# Side-chain swaps in an antibody Fv against RimI

An aspartate on a helix of the target, the gammaproteobacterial ribosomal protein S18 acetylase RimI, sat against the starting antibody's CDR-H3, touching a leucine and hydrogen-bonding to the loop's backbone. All structures and binding effects here, however plausible, were computed rather than measured.

Target sequence: MKIKTITADETLSLRSQVLRSDKPLSQCVFEGDESATTRHFGAVDETGSIAGIVSVYLNDNPLLKQTNTYQIRAMATASNYRGKGLGNALLNAAECYAKSQGAKLIWANARSTAIGFYTQSGYSLASKEFIIPDIGPHFLVTKVL

Starting Fv: VH: QVQLQESGPGLVKPSETLSLTCTVSGFSITIQTWHWVRQAPGKGLEWLGVISASGIRTYNTPFTSRLTISVDTSKNQFSLKLSSVTAADTAVYYCARLKSMSLGHWGQGTLVTVSS VL: EIVLTQSPDFQSVTPKEKVTITCRASQSVSKWLHWYQQKPDQSPKLLIKHVSELESGIPSRFSGSGSGTDFTLTINSLEAEDAATYYCQQSYSKIWTFGQGTKLEIK

Backbone model:
């Protein structure tokens, strides 16, 4: 399993399957996906298939005072690869990229069900639970780089 | 540079299976999304189907019972099989690659004639 | 199925004139509408993606506009090399579709 930089196009299938209930790919495109400051990573298995994805965006959060921060979005792993450390490897790649760009803070709107994953990866809660319409309950999580 | 090249028999008999291969060079086939499009002589473009990077296939409605798209990662190729062909399946067949939700790279096309 | 209807089917044009080709979708395709150029005996070539984004290497005389169901491709000063068939295409739904094509010829 290798972590690789991938294109926005290459994230779309797994975004659809895991995050968007098999919606058409047009509904899996995020604002900023084609930005020069955005980076996408994939965990590529031995067959060359993508088993996990993450995207990281230069985006400041008004709740966090800091500027020049990176946001993690679209973290997903294929169900047959869950529990194999792919999430941590993908997070590390996103964090290394953000750090290489001079960021001091990385953050995510983490689904409430994923809080254990982020806290075990060194992230801290930075908000109370909130609802994102049509997506569900989330927490803001942060990590100092 | 990425290159796509269609290949296969140029003549297929009615009721038989049309089989084409798209060979990809300069790029790994397994992490991309690949499309087939055809064009009957003097007619417009007709989208046939797609295989996604995750292996999910979607076929245009008229072809759901006759069309199969598959990938051979060892040869960096993907393929089209269209069964039970008739003269209406005579067309230039193109393979193409997804780019920003559009078809940004196309093969040169190969003419397949269905005739007895 | 989302049907794309282009107008006109055919147009004979004089060099340096402005040419407008329209594409109407049977339902909203949001901004997932793209334009292709196909010259005789050649593969289609992407001109414009996402309604109005010019593909790299395409001359600035080409432009696109519209939203939802009504879209326009414009060639502001036609050149002889622009004689071709033009297609709109939507990628909004799982089943992708093309318009029937618009053939431009030079007078």

Numbering runs sequentially along each chain, not by an antibody scheme. Each variant was compared with the current lead, initially the starting Fv.

## Heavy-chain p.Thr30Glu

Thr30 in CDR-H1 lay against target Gly48 and hydrogen-bonded to its backbone. With glutamate in place, predicted binding fell sharply. No reliable pose emerged. A long, charged side chain may have been unable to reproduce threonine's close approach to this loop.

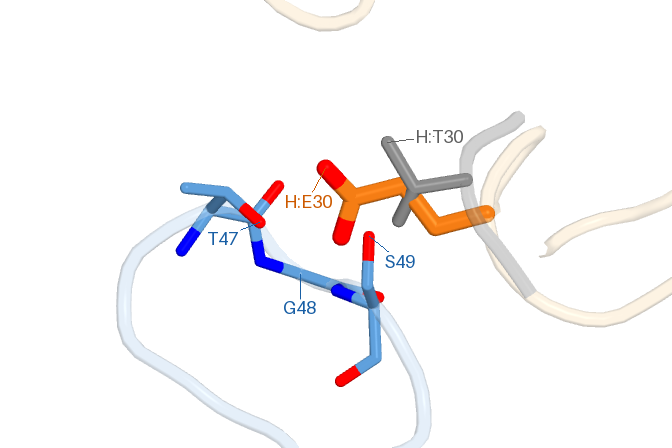
Heavy-chain p.Thr30Glu laid onto the earlier pose near target Thr47, Gly48 and Ser49, with the old side chain gray, the new one orange and target residues blue. The close-ups each come from a single predicted structure, whose polar contacts are dashed; the discussion ignores those that don't recur across predictions.

## Light-chain p.Trp32Pro

Trp32 in CDR-L1 rested on target Ser26 and Val29. The computed verdict on proline was much weaker binding. The complex could not be placed with confidence. Proline removed a broad aromatic surface and may also have distorted the loop.

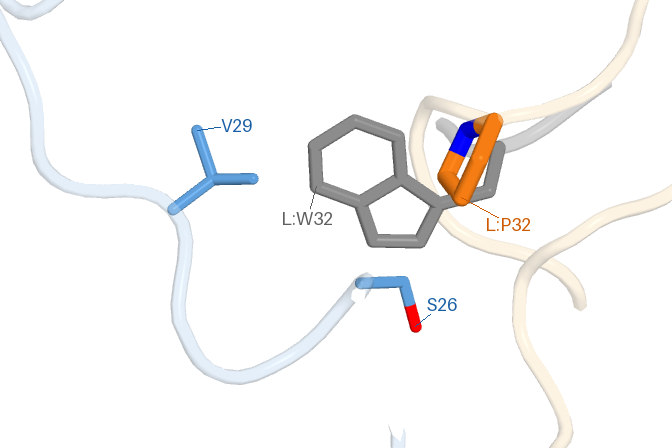
Light-chain p.Trp32Pro beside target Ser26 and Val29.

## Light-chain p.Ser93Asp

Ser93 in CDR-L3 only grazed target Pro24. Aspartate was predicted to make little difference to binding. It too just brushed Pro24, suggesting a peripheral position with room for a charge. The swap was not kept.

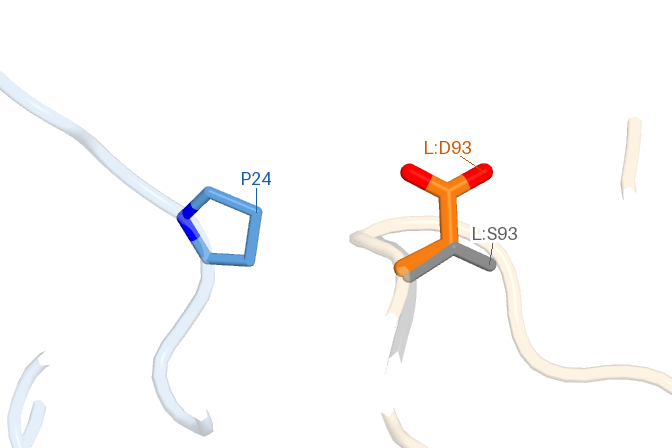
Light-chain p.Ser93Asp beside target Pro24.

## Heavy-chain p.Ala53Lys

Ala53 in CDR-H2 made marginal contact with target Ser13. Introducing lysine gave looser modelled binding. The pose was uncertain, but a long side chain may have been hard to fit so near the target helix.

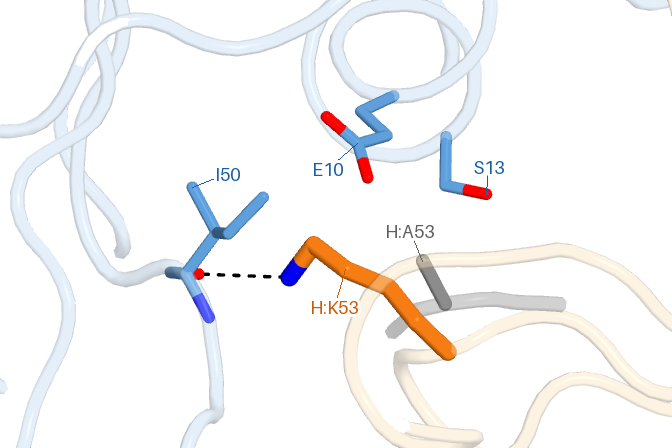
Heavy-chain p.Ala53Lys with target Glu10, Ser13 and Ile50.

## Light-chain p.Tyr92Gly

Tyr92 in CDR-L3 hydrogen-bonded through its backbone to target Ser26. Glycine was an affinity-reducing change in the prediction. The backbone bond survived, while heavy-chain Ser100 lost its hydrogen bond to target Glu34 and heavy-chain Ser54 gained one to target Ser13. The tyrosine may have steadied the surrounding loops in a way that flexible glycine could not.

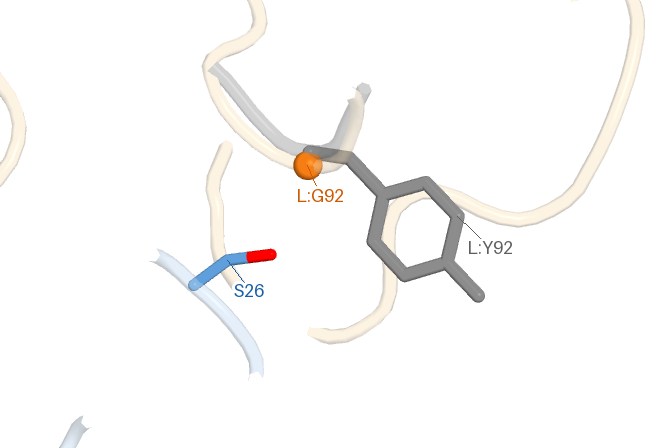
Light-chain p.Tyr92Gly beside target Ser26.

## Light-chain p.Trp32Arg

This swap replaced the tryptophan covering target Ser26 and Val29. With arginine there, expected binding dropped steeply, and no dependable pose was found. Since both arginine and proline fared badly, the patch probably favored a broad, largely nonpolar ring.

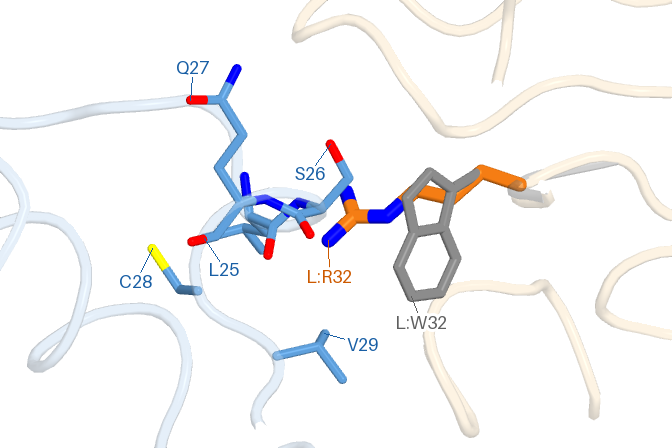
Light-chain p.Trp32Arg laid onto the earlier pose, with target Leu25 through Val29.

## Light-chain p.Lys94Asn

Lys94 in CDR-L3 hydrogen-bonded to the backbone of target Asp22 and leaned on Pro24. The modelled verdict on asparagine was far poorer binding. Its placement was unresolved. Asparagine can donate hydrogen bonds, but it likely lacked the reach and the hydrocarbon stem that lysine offered this loop.

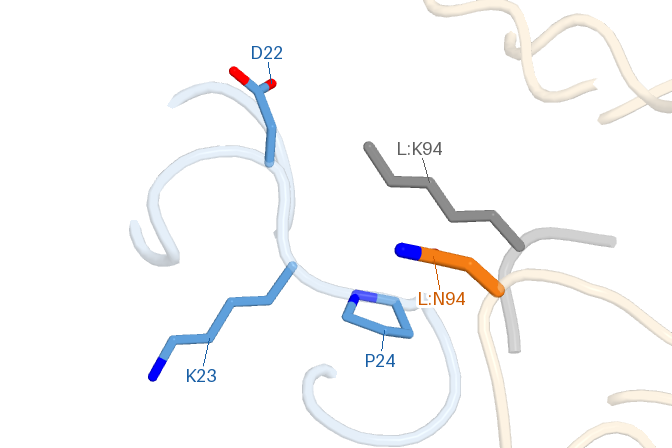
Light-chain p.Lys94Asn with target Asp22, Lys23 and Pro24.

## Heavy-chain p.Leu98Lys

Leu98 in CDR-H3 sat against target Asp9. Lysine was predicted to impair binding severely. The variant had no convincing pose. Although a salt bridge to Asp9 might seem attractive, the cost of partly burying a charge may have outweighed any such pairing.

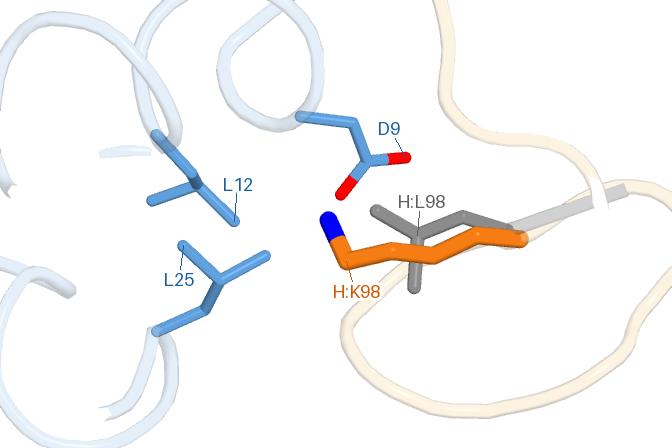
Heavy-chain p.Leu98Lys laid onto the earlier pose, with target Asp9, Leu12 and Leu25.

## Heavy-chain p.Met101Asn

Met101 in CDR-H3 nestled against target Leu25, Ser26 and Val29. Introducing asparagine gave much looser computed binding, with no trustworthy arrangement of the complex. A short polar amide was probably a poor substitute for flexible methionine on this mostly hydrophobic patch.

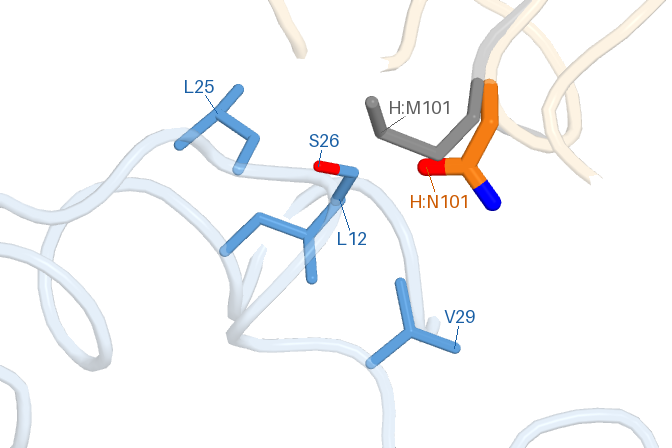
Heavy-chain p.Met101Asn laid onto the earlier pose, with target Leu12, Leu25, Ser26 and Val29.

## Heavy-chain p.Leu98Val

Here the leucine touching target Asp9 became valine. The change strongly reduced predicted affinity and left the pose in doubt. Hydrophobicity alone was apparently insufficient, perhaps because valine is shorter and branches nearer the backbone.

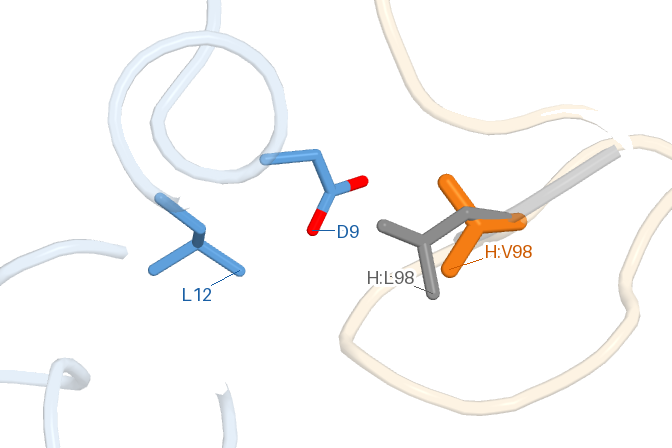
Heavy-chain p.Leu98Val laid onto the earlier pose, with target Asp9 and Leu12.

## Heavy-chain p.Thr33Phe

Thr33 in CDR-H1 scarcely reached target Ser13. With phenylalanine in place, predicted binding rose greatly, and this variant became the current lead.

The ring contacted target Leu12, Ser13 and Leu25, probably filling a hydrophobic space between helices that threonine had left open. Heavy-chain Gln32 lost its hydrogen bond and packing with target Glu10, which heavy-chain Phe27 now touched. Heavy-chain Thr30 shifted its packing from target Gly48 to Ser49, and light-chain Lys94 gained contact with target Lys23. The added nonpolar burial seemed to outweigh the lost polar contact.

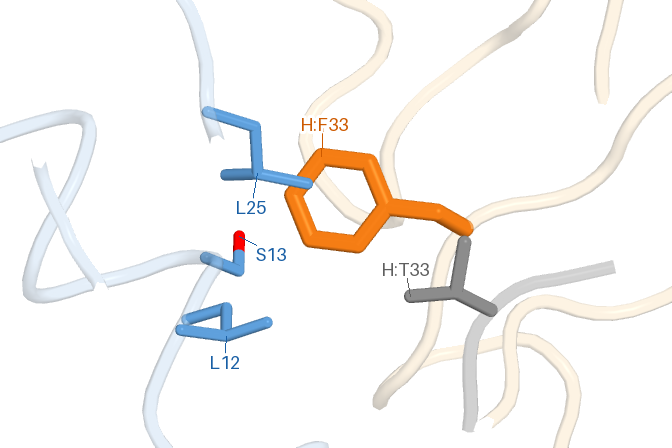
Heavy-chain p.Thr33Phe with target Leu12, Ser13 and Leu25.

## Heavy-chain p.Ile31Asn

In the current lead, Ile31 of CDR-H1 touched target Glu10, Ser49 and Ile50. The computed verdict on asparagine was improved binding, and the swap was carried forward alongside Phe33.

Asn31 kept those contacts and added hydrogen bonds to the backbone of target Gly48 and Ile50. Its amide likely satisfied backbone groups that isoleucine could only cover. Elsewhere in the heavy chain, Thr30 gave up its bond to target Gly48 and its packing against Ser49, Phe27 left target Glu10, and Ser54 gained a hydrogen bond to target Ser13.

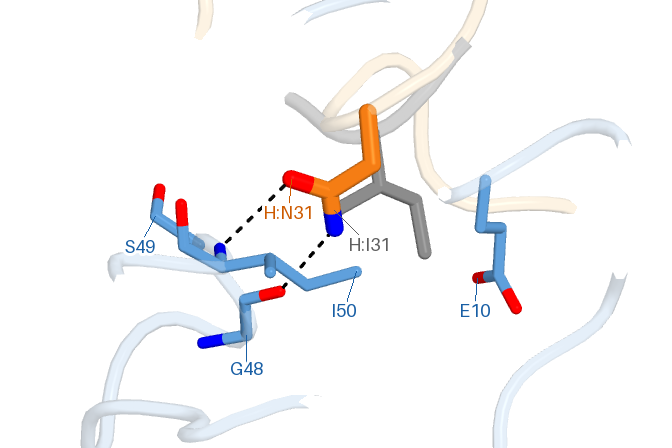
Heavy-chain p.Ile31Asn with target Glu10, Gly48, Ser49 and Ile50.

## Heavy-chain p.Leu98Gly

Leu98 still lay against target Asp9 in the current lead. Glycine was predicted to weaken binding greatly. It made no lasting target contact, heavy-chain Asn31 lost its packing against target Ser49, and light-chain Lys94 lost its hold on target Asp22. Together with the lysine and valine results, this suggested that leucine's particular shape helped seat the wider interface.

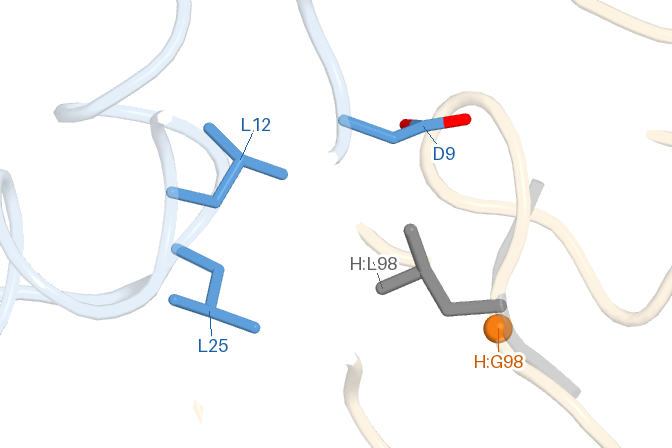
Heavy-chain p.Leu98Gly with target Asp9, Leu12 and Leu25.

## Heavy-chain p.Thr30Ile

Thr30 by now only skimmed target Gly48 and Ser49. Introducing isoleucine left modelled binding steady, and the swap was not kept. Ile30 gained packing against target Ser49 while heavy-chain Asn31 lost it, an apparently even trade. Unlike the earlier glutamate, isoleucine brought no charge and replaced a threonine that had already lost its hydrogen bond.

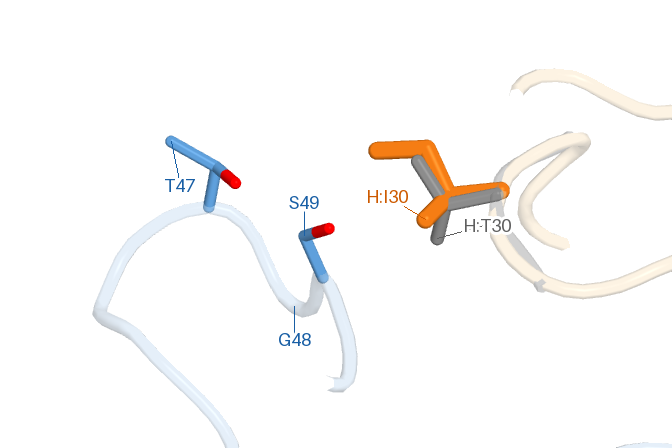
Heavy-chain p.Thr30Ile with target Thr47, Gly48 and Ser49.

## Heavy-chain p.Lys99Arg

Lys99 in CDR-H3 had only glancing contact with target Asp9. Arginine was an affinity-neutral change in the prediction, so lysine stayed. The new side chain kept both the positive charge and the faint contact, which probably explained the tie.

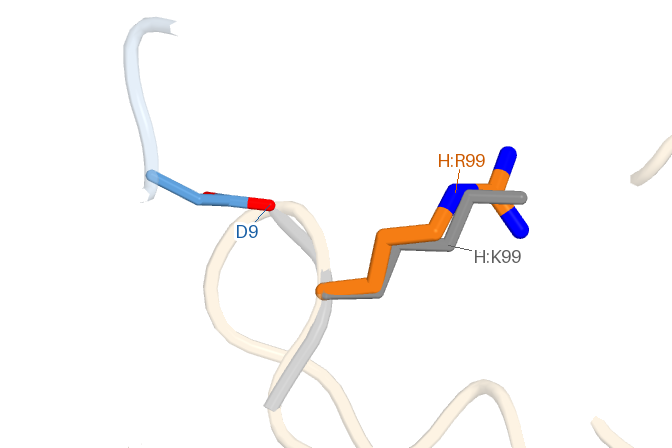
Heavy-chain p.Lys99Arg beside target Asp9.

## Heavy-chain p.Phe33Tyr

Phe33 rested against target Leu12, Ser13 and Leu25. With tyrosine in place, predicted binding stayed level, and phenylalanine was retained. Tyrosine touched the same residues, although heavy-chain Ser54 lost its hydrogen bond to target Ser13. The ring appeared to be what mattered, with no net benefit from the hydroxyl.

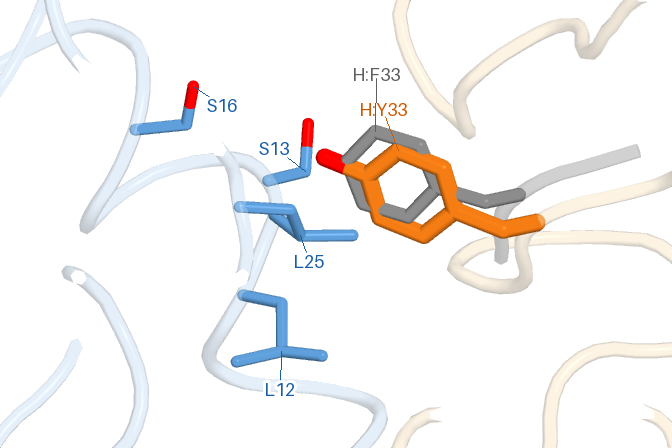
Heavy-chain p.Phe33Tyr with target Leu12, Ser13, Ser16 and Leu25.

## Heavy-chain p.Thr33Phe with p.Ile31Asn

The best design overall carried these two swaps. It had a confidently modelled interface and was predicted to bind far better than the starting Fv.

Final Fv: VH: QVQLQESGPGLVKPSETLSLTCTVSGFSITNQFWHWVRQAPGKGLEWLGVISASGIRTYNTPFTSRLTISVDTSKNQFSLKLSSVTAADTAVYYCARLKSMSLGHWGQGTLVTVSS VL: EIVLTQSPDFQSVTPKEKVTITCRASQSVSKWLHWYQQKPDQSPKLLIKHVSELESGIPSRFSGSGSGTDFTLTINSLEAEDAATYYCQQSYSKIWTFGQGTKLEIK

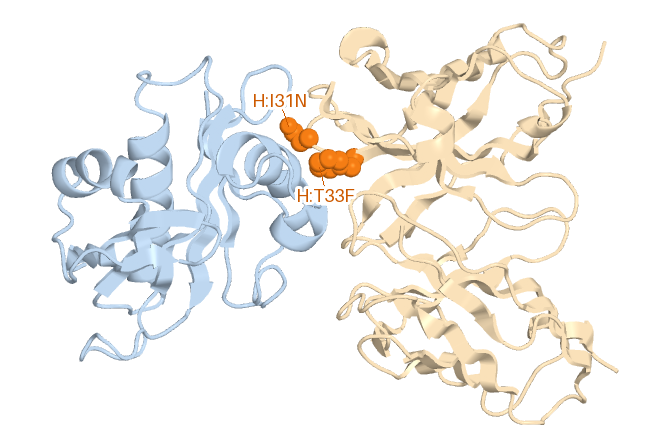
The whole final complex, with the target pale blue, the binder pale orange and the side chains that differ from the start as orange spheres.

Against RimI, the predictions favored a nonpolar core: phenylalanine or tyrosine at heavy-chain 33 over target Leu12 and Leu25, heavy-chain Met101 and light-chain Trp32 over target Ser26 and Val29, and heavy-chain Leu98 beside target Asp9.

Around that core, they favored polar side chains able to reach the target's loop backbones, namely heavy-chain Asn31 at Gly48 and Ile50, and light-chain Lys94 at Asp22. Heavy-chain Ser54 also bonded to target Ser13 and Gln17, and heavy-chain Ser100 to target Asp9 and Glu34, though neither serine of the binder was varied.

The predictions argued against shortening or charging heavy-chain Leu98, replacing heavy-chain Met101 or light-chain Lys94 with a short amide, and removing the rings of light-chain Trp32 or Tyr92. Glutamate at heavy-chain 30 and lysine at heavy-chain 53 were also disfavored. At the rim, light-chain Asp93 and heavy-chain Ile30 and Arg99 were tolerated but brought no predicted gain.